# Minibinder substitutions against a Nocardioides DUF732 protein

The target was a DUF732 domain-containing protein from Nocardioides.

Target sequence: MPRTVLAVPLLALLLTGCSGDSATPGSSGATRSSDASAAPEVRAGLAALYAGDRPGEEDTRNGECFADALLDRVSTAELEEAGVVVGGQVAATSPELEPDLAETWVDAMFSCMDFVEESARAQVAFTKGAVDWREYAACLRAELDEDAVRAAVVGMLSGDWRTPEVAALTDAQAECSAQADPR

Starting binder sequence: MVIEKLFKLLSFKEKRIFIAYGPAFVEAYIKYVEENGVDLEDEEGFKKFGKLFEEFYDEYFLN

Co-folded model of the target and the binder:
């Protein structure tokens, strides 16, 4: 049976607005120093990068969590080398990440959200409520452990799409969505 | 692949949503827009795809 799918999120014009002065350089990742020097505009930009243009309450909370979690794990200098921060501002686009940064990025991301629940909400929204989110979530948890999901997302963010983990995630999502959809 | 090219152009929020839906669903949508005359290898086609999908995203996530 072909996968019947409507719509995926797309390029919105990205507005990453930040008002404020130049960031004080910080070295939070390697030194783990108390880092009051991380620029407020970088933190706010990372939160907005996660949450998007018109975030709900949960997106806003998770974006703030993500910004803090990421800045606890990497320095602003590392984010600049990756192209995430340009000229002291978080870039409007999300660049393809080197594998080591992608792993750290996913660690921060997953510390702030439950991927299976996010995926279930997406299936419900995409199918206009046809998918039973509890059945989908239970199916996905039975098919994949968290390490497999992390590895798949690291692959996608670092441009390595041809891994067994990416295939396992995408196959499980399709199978579980079909199982949870009575239509 | 068109999916890999598309993913590179997404904001991080859009990437999160892409991953949450699953690339198989994105592939079916890409086929749909191509069948309606949108060429995703062409810059103007890609912009049309963007507008259509932004409207769809807003309908499902802001309601």
């Amino acid at each position: 049976m072909p996968r019947t799918v409507l719509a995926v999120p797309l390029l919105a014009l990205l507005l990453t607005g930040c008002s404020g002065d130049s960031a004080t350089p910080g070295s939070s990742g390697a030194t783990r120093s108390s880092d009051a020097s991380a620029a407020p505009e970088v933190r706010a930009g990372l939160a907005a990068l996660y949450a998007g243009d018109r975030p709900g309450e949960e997106d806003t909370r998770n974006g703030e969590c993500f910004a803090d979690a990421l800045l606890d794990r990497v320095s602003t200098a590392e984010l600049e080398e990756a192209g995430v921060v340009v000229g002291g501002q978080v870039a409007a686009t999300s660049p393809e990440l080197e594998p080591d940064l992608a792993e750290t990025w996913v660690d921060a991301m997953f510390s702030c959200m439950d991927f299976v629940e996010e995926s279930a909400r997406a299936q419900v929204a995409f199918t206009k409520g046809a998918v039973d989110w509890r059945e989908y979530a239970a199916c996905l948890r039975a098919e994949l452990d968290e390490d497999a999901v992390r590895a798949a997302v690291v692959g996608m963010l670092s441009g390595d799409w041809r891994t067994p983990e990416v295939a396992a995630l995408t196959d499980a999502q399709a199978e579980c969505s079909a199982q949870a959809d009575p239509r | 692949m068109v999916i890999e090219k598309l993913f590179k152009l997404l904001s991080f929020k859009e990437k999160r949503i892409f991953i949450a839906y699953g690339p198989a669903f994105v592939e079916a949508y890409i086929k749909y827009v191509e069948e309606n005359g949108v060429d995703l290898e062409d810059e103007e086609g890609f912009k049309k795809f963007g507008k259509l999908f932004e409207e769809f995203y807003d309908e499902y996530f802001l309601n």

All structures and binding outcomes here were computed predictions, and none was checked by experiment.

## The binder's C-terminal end

Tried L62Y; binding to the target held steady, per model. In the binder's terminal loop, L62 had only grazed target R54. The tyrosine lay against that arginine and hydrogen-bonded to its backbone, while binder Y60 lost contact with target K128. The gain and loss may have offset each other. The starting design remained the parent.

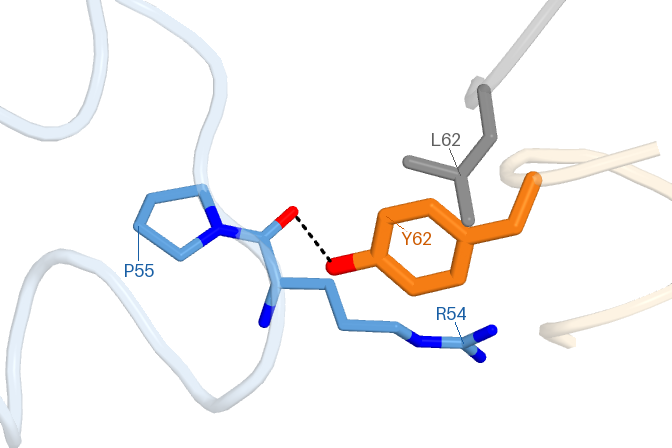
L62Y beside target R54 and P55, with the old side chain in gray, the new one in orange and target residues in blue. Here and below, any dashes link polar atoms that lie close in one sampled model; the discussion ignores those that don't recur across predictions.

Evaluated Y57N. This mutant was predicted to bind about as strongly as the parent. Neither tyrosine nor asparagine made a steady target contact from this helix 4 position, which suggested that the ring contributed little in this pose. The substitution was not kept.

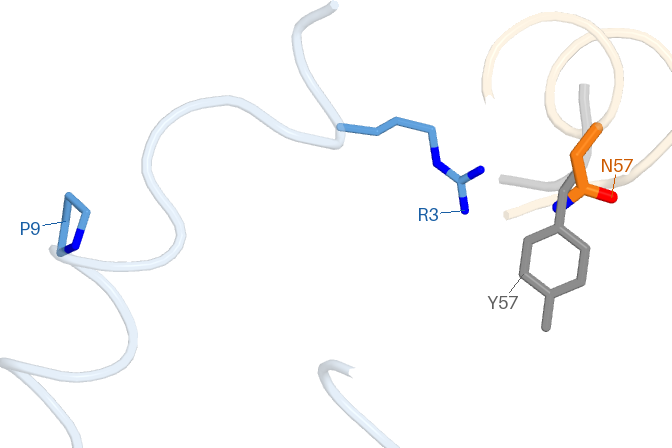
Y57N, shown with target R3 and P9.

## Helix 2 and the target's helical surface

Our calculations indicated that A20I favored complex formation with the target. In binder helix 2, A20 had rested against target E118; isoleucine also reached M113 and F115 and kept backbone hydrogen bonds to S119 and Q173. The larger side chain probably filled hydrophobic space that alanine left open. The pose shifted, bringing binder P23 against target Q173 but breaking some polar contacts, including salt bridges from binder K13 and R16 to target D59 and E118, respectively. This mutant became the parent.

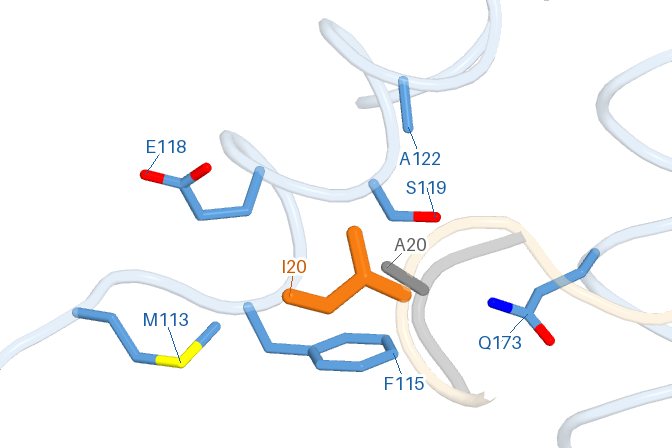
A20I among target M113, F115, E118, S119, A122 and Q173.

## The ends of the binder chain

Tried L62N; modelled binding stayed about level. Neither residue held a steady contact with the target, so exchanging a hydrophobic side chain for a polar one in the terminal loop apparently mattered little. The parent was retained.

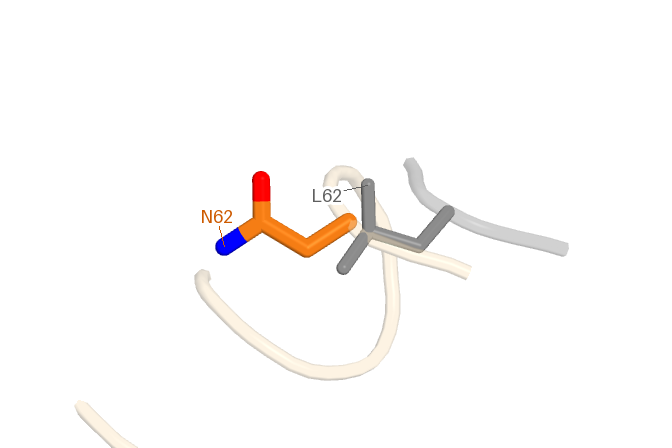
L62N, with no target residue near enough to draw.

Evaluated I3V+E59Q. This mutant was predicted to bind more strongly than the parent. In helix 1, the smaller valine preserved isoleucine's hydrophobic contact with target W161. In helix 4, E59 had lacked a steady partner, whereas glutamine brushed target K128. Binder Y60 regained contact with that lysine, and binder F61 left target F126. These modest changes did not clearly explain the gain, and neither substitution could be credited alone. Both were carried forward.

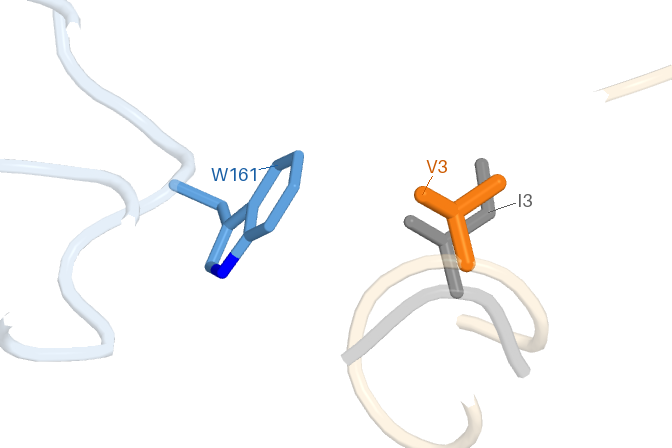
I3V next to target W161.

Our calculations indicated that Y60E strongly favored complex formation. The helix 4 tyrosine had lain against target F126 and K128, while glutamate only skimmed A125. Binder I19, I20 and F25 also lost some packing. However, binder K13 settled against target A51 and gained hydrogen bonds to the backbones of target L49 and A51. Removing the bulky ring may have let helix 2 seat better, since glutamate itself offered little contact. This mutant became the parent.

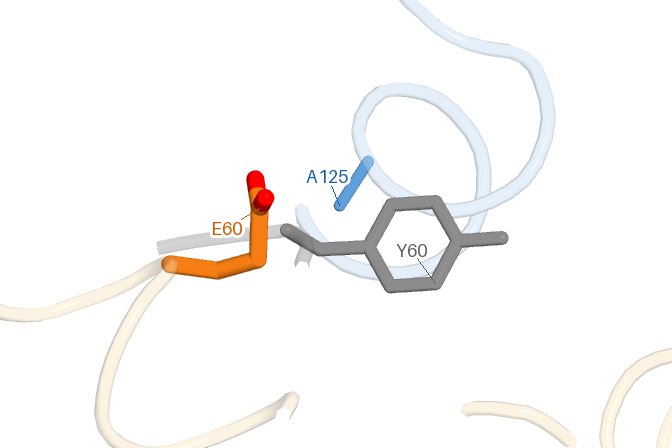
Y60E near target A125, with the old binder laid onto the new pose.

Tried L62N again on the new parent; binding held steady, per model. This time asparagine touched target G56, where leucine had made no lasting contact, and binder F56 met target A125. These additions appeared to be worth little, and L62 was retained.

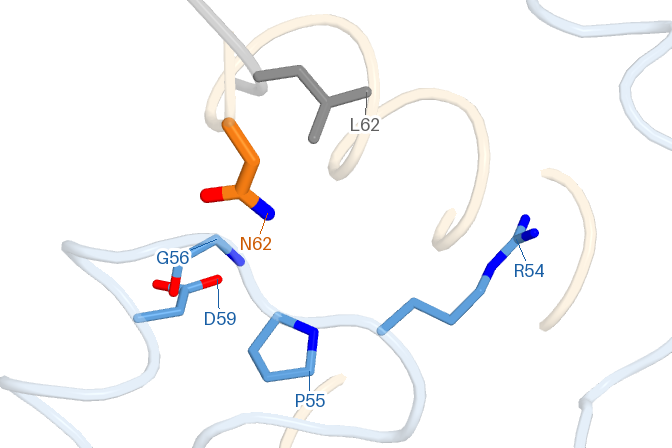
L62N with target R54, P55, G56 and D59, the old binder superposed on the new pose.

## Contacts from helices 2, 3 and 4

Evaluated Y21F+Q59E. Predicted binding was about as strong as the parent's. In helix 2, phenylalanine kept tyrosine's packing against target A122 and F126 and its backbone hydrogen bond to Q123, suggesting that the hydroxyl was dispensable. Binder position 59 had no steady target contact as either glutamine or glutamate. Neither substitution was kept.

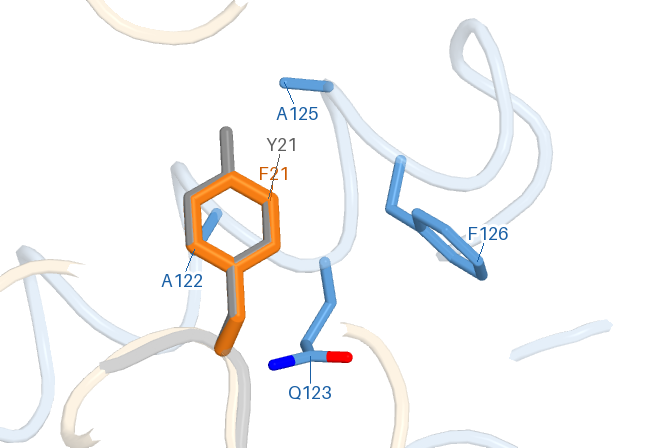
Y21F beside target A122, Q123, A125 and F126.

Our calculations indicated that Y57S strongly disfavored complex formation. In this parent, binder Y57 leaned on target D59 and hydrogen-bonded to it. The short serine made neither contact. Binder R16 also lost its salt bridge to target D59, and binder K13 its hydrogen bond to target A51. The contrast with the neutral Y57N probably reflected the background, since Y57 had not engaged the target in the starting design. Tyrosine stayed.

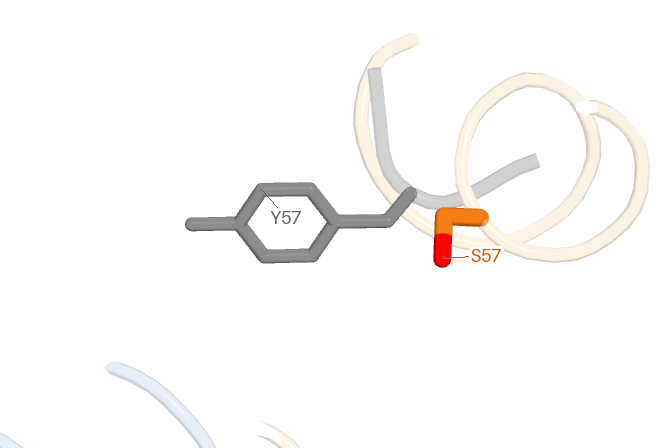
Y57S, with the old binder laid onto the new pose and no target residue close enough to show.

Tried P23I+E54D; binding to the target dropped sharply, per model. In helix 3, P23 had nestled against target T170, Q173 and A174, but isoleucine kept only A174. In helix 4, the shorter aspartate lost glutamate's faint contact with target G52 and D53. Binder I20 also lost its backbone hydrogen bond to target Q123. Proline's compact, rigid ring may have suited the junction of helices 2 and 3, although the two substitutions were not separated. The parent was retained.

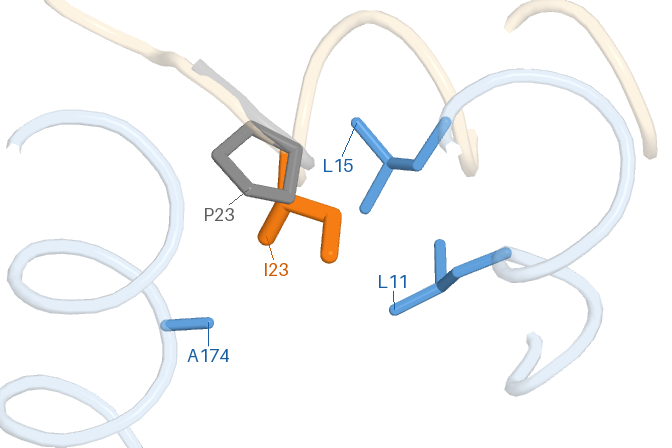
P23I with target L11, L15 and A174, the old binder superposed on the new pose.

Evaluated I19T. This mutant was predicted to bind far more weakly than the parent. From helix 2, I19 had packed against target F115 and V153. Threonine kept V153 and the backbone hydrogen bond to Q173, but exchanged F115 for M156. The salt bridge from binder R16 to target D59 also disappeared. A smaller side chain bearing a hydroxyl was probably a poor match for this hydrophobic patch. Isoleucine stayed.

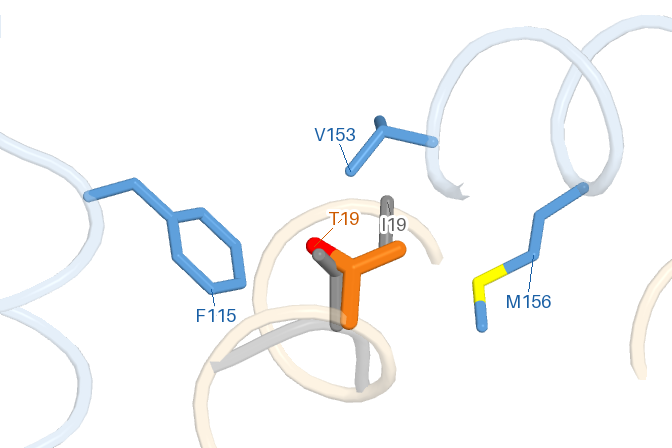
I19T among target F115, V153 and M156.

Our calculations indicated that K15S+Y21V strongly disfavored complex formation. Both positions lay in helix 2. Binder K15 had rested on target S94 and hydrogen-bonded to its backbone and side chain, whereas serine made no steady contact. Valine retained the tyrosine's partners, target A122, Q123 and F126, though with less surface to offer. Binder R16 again lost its salt bridge to target D59. Losing lysine's reach was a plausible cause, but the missing aromatic ring could also have contributed. Neither substitution was kept.

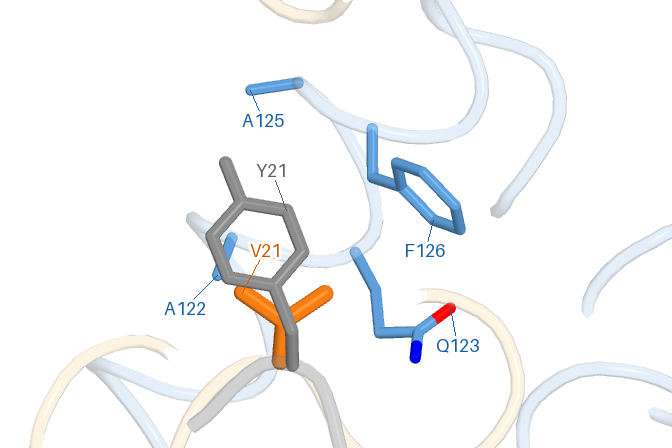
Y21V beside target A122, Q123, A125 and F126.

## Helix 1, helix 2 and the loop between them

Tried K8Q; computed binding was essentially unchanged. In helix 1, K8 had made only glancing contact with target S94 and E96. Glutamine lay against E96 and hydrogen-bonded to the backbone of target M156. Giving up a positive charge near that glutamate may have cancelled the benefit. The parent was retained.

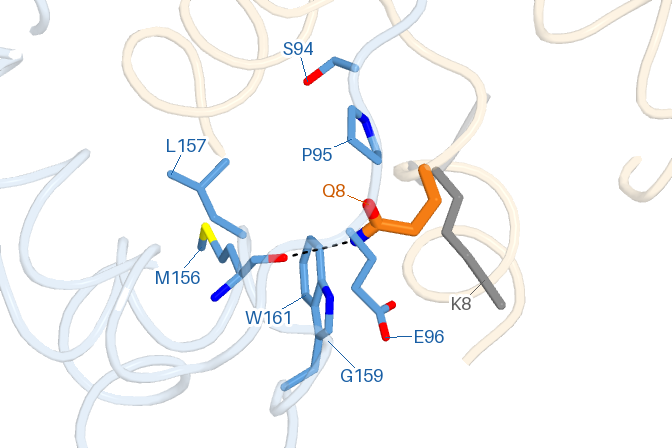
K8Q with target S94, P95, E96, M156, L157, G159 and W161.

Evaluated S11Y. This mutant was expected to bind far more weakly than the parent. In the loop before helix 2, S11 had lightly touched target S94. Tyrosine reached target A92 and T93, but binder F12 lost target F66, and binder K13 lost its hydrogen bonds to target L49 and A51. The bulky ring probably gained its own contacts by displacing its neighbors. Serine stayed.

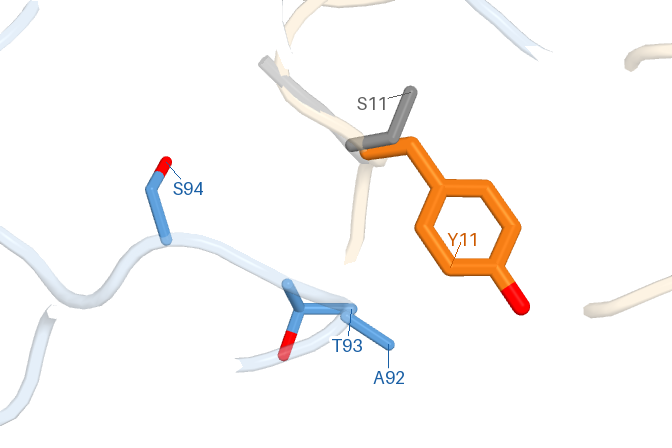
S11Y beside target A92, T93 and S94.

Our calculations indicated that I17L+Y21F was roughly neutral toward complex formation. Binder position 17, in helix 2, made no steady target contact as either isomer, and phenylalanine again preserved the contacts of Y21. Target D59 gained a salt bridge with binder K13 but lost its hydrogen bond with binder Y57, possibly an even trade. The parent was retained.

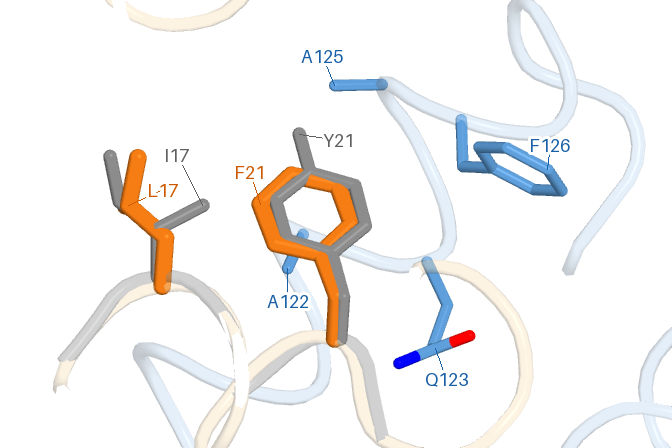
I17L+Y21F, shown with target A122, Q123, A125 and F126.

## The interface as a whole

The best design carried I3V+A20I+E59Q+Y60E. It was predicted to bind far better than the starting design, and its interface was modelled with confidence.

Final binder sequence: MVVEKLFKLLSFKEKRIFIIYGPAFVEAYIKYVEENGVDLEDEEGFKKFGKLFEEFYDQEFLN

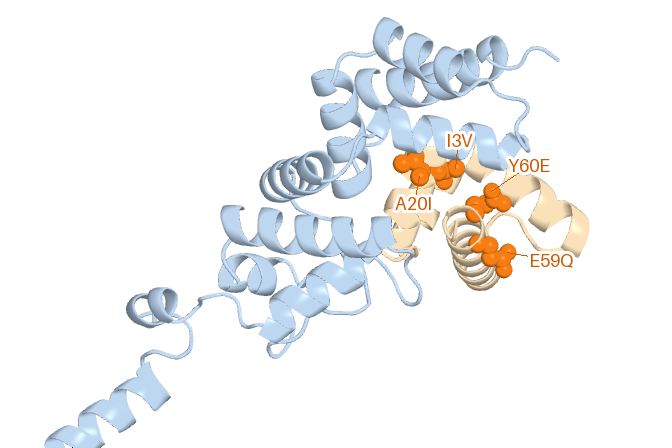
The final complex, with the target in pale blue, the binder in pale orange and side chains that differ from the start as orange spheres.

The predictions favored an interface built around binder helix 2. Isoleucine suited binder positions 19 and 20, both against target F115, better than threonine at 19 or alanine at 20. Either tyrosine or phenylalanine served at binder position 21, against target A122 and F126. The binder's other phenylalanines went untested, but F12 occupied the hydrophobic patch around target Y50 and W105, while F7 and F18 joined V3 around target W161.

Around this core, the favored design used long side chains for polar contacts: binder K15 reached target S94, and binder R16 and Y57 reached target D59. Binder K13 held the target backbone at L49 and A51. The models also preferred a small serine at binder position 11 and glutamate over tyrosine at 60, whereas positions 8, 17 and 62 tolerated the substitutions tried.

The predictions argued against bulk at binder position 11, a small polar residue at 19, and shortening Y57 once it engaged the target. They also favored keeping K15, P23, E54 and an aromatic residue at 21, though that evidence came only from paired substitutions. Extra contacts at the edge of the interface did not by themselves assure a predicted gain, and were best avoided where they disturbed helix 2.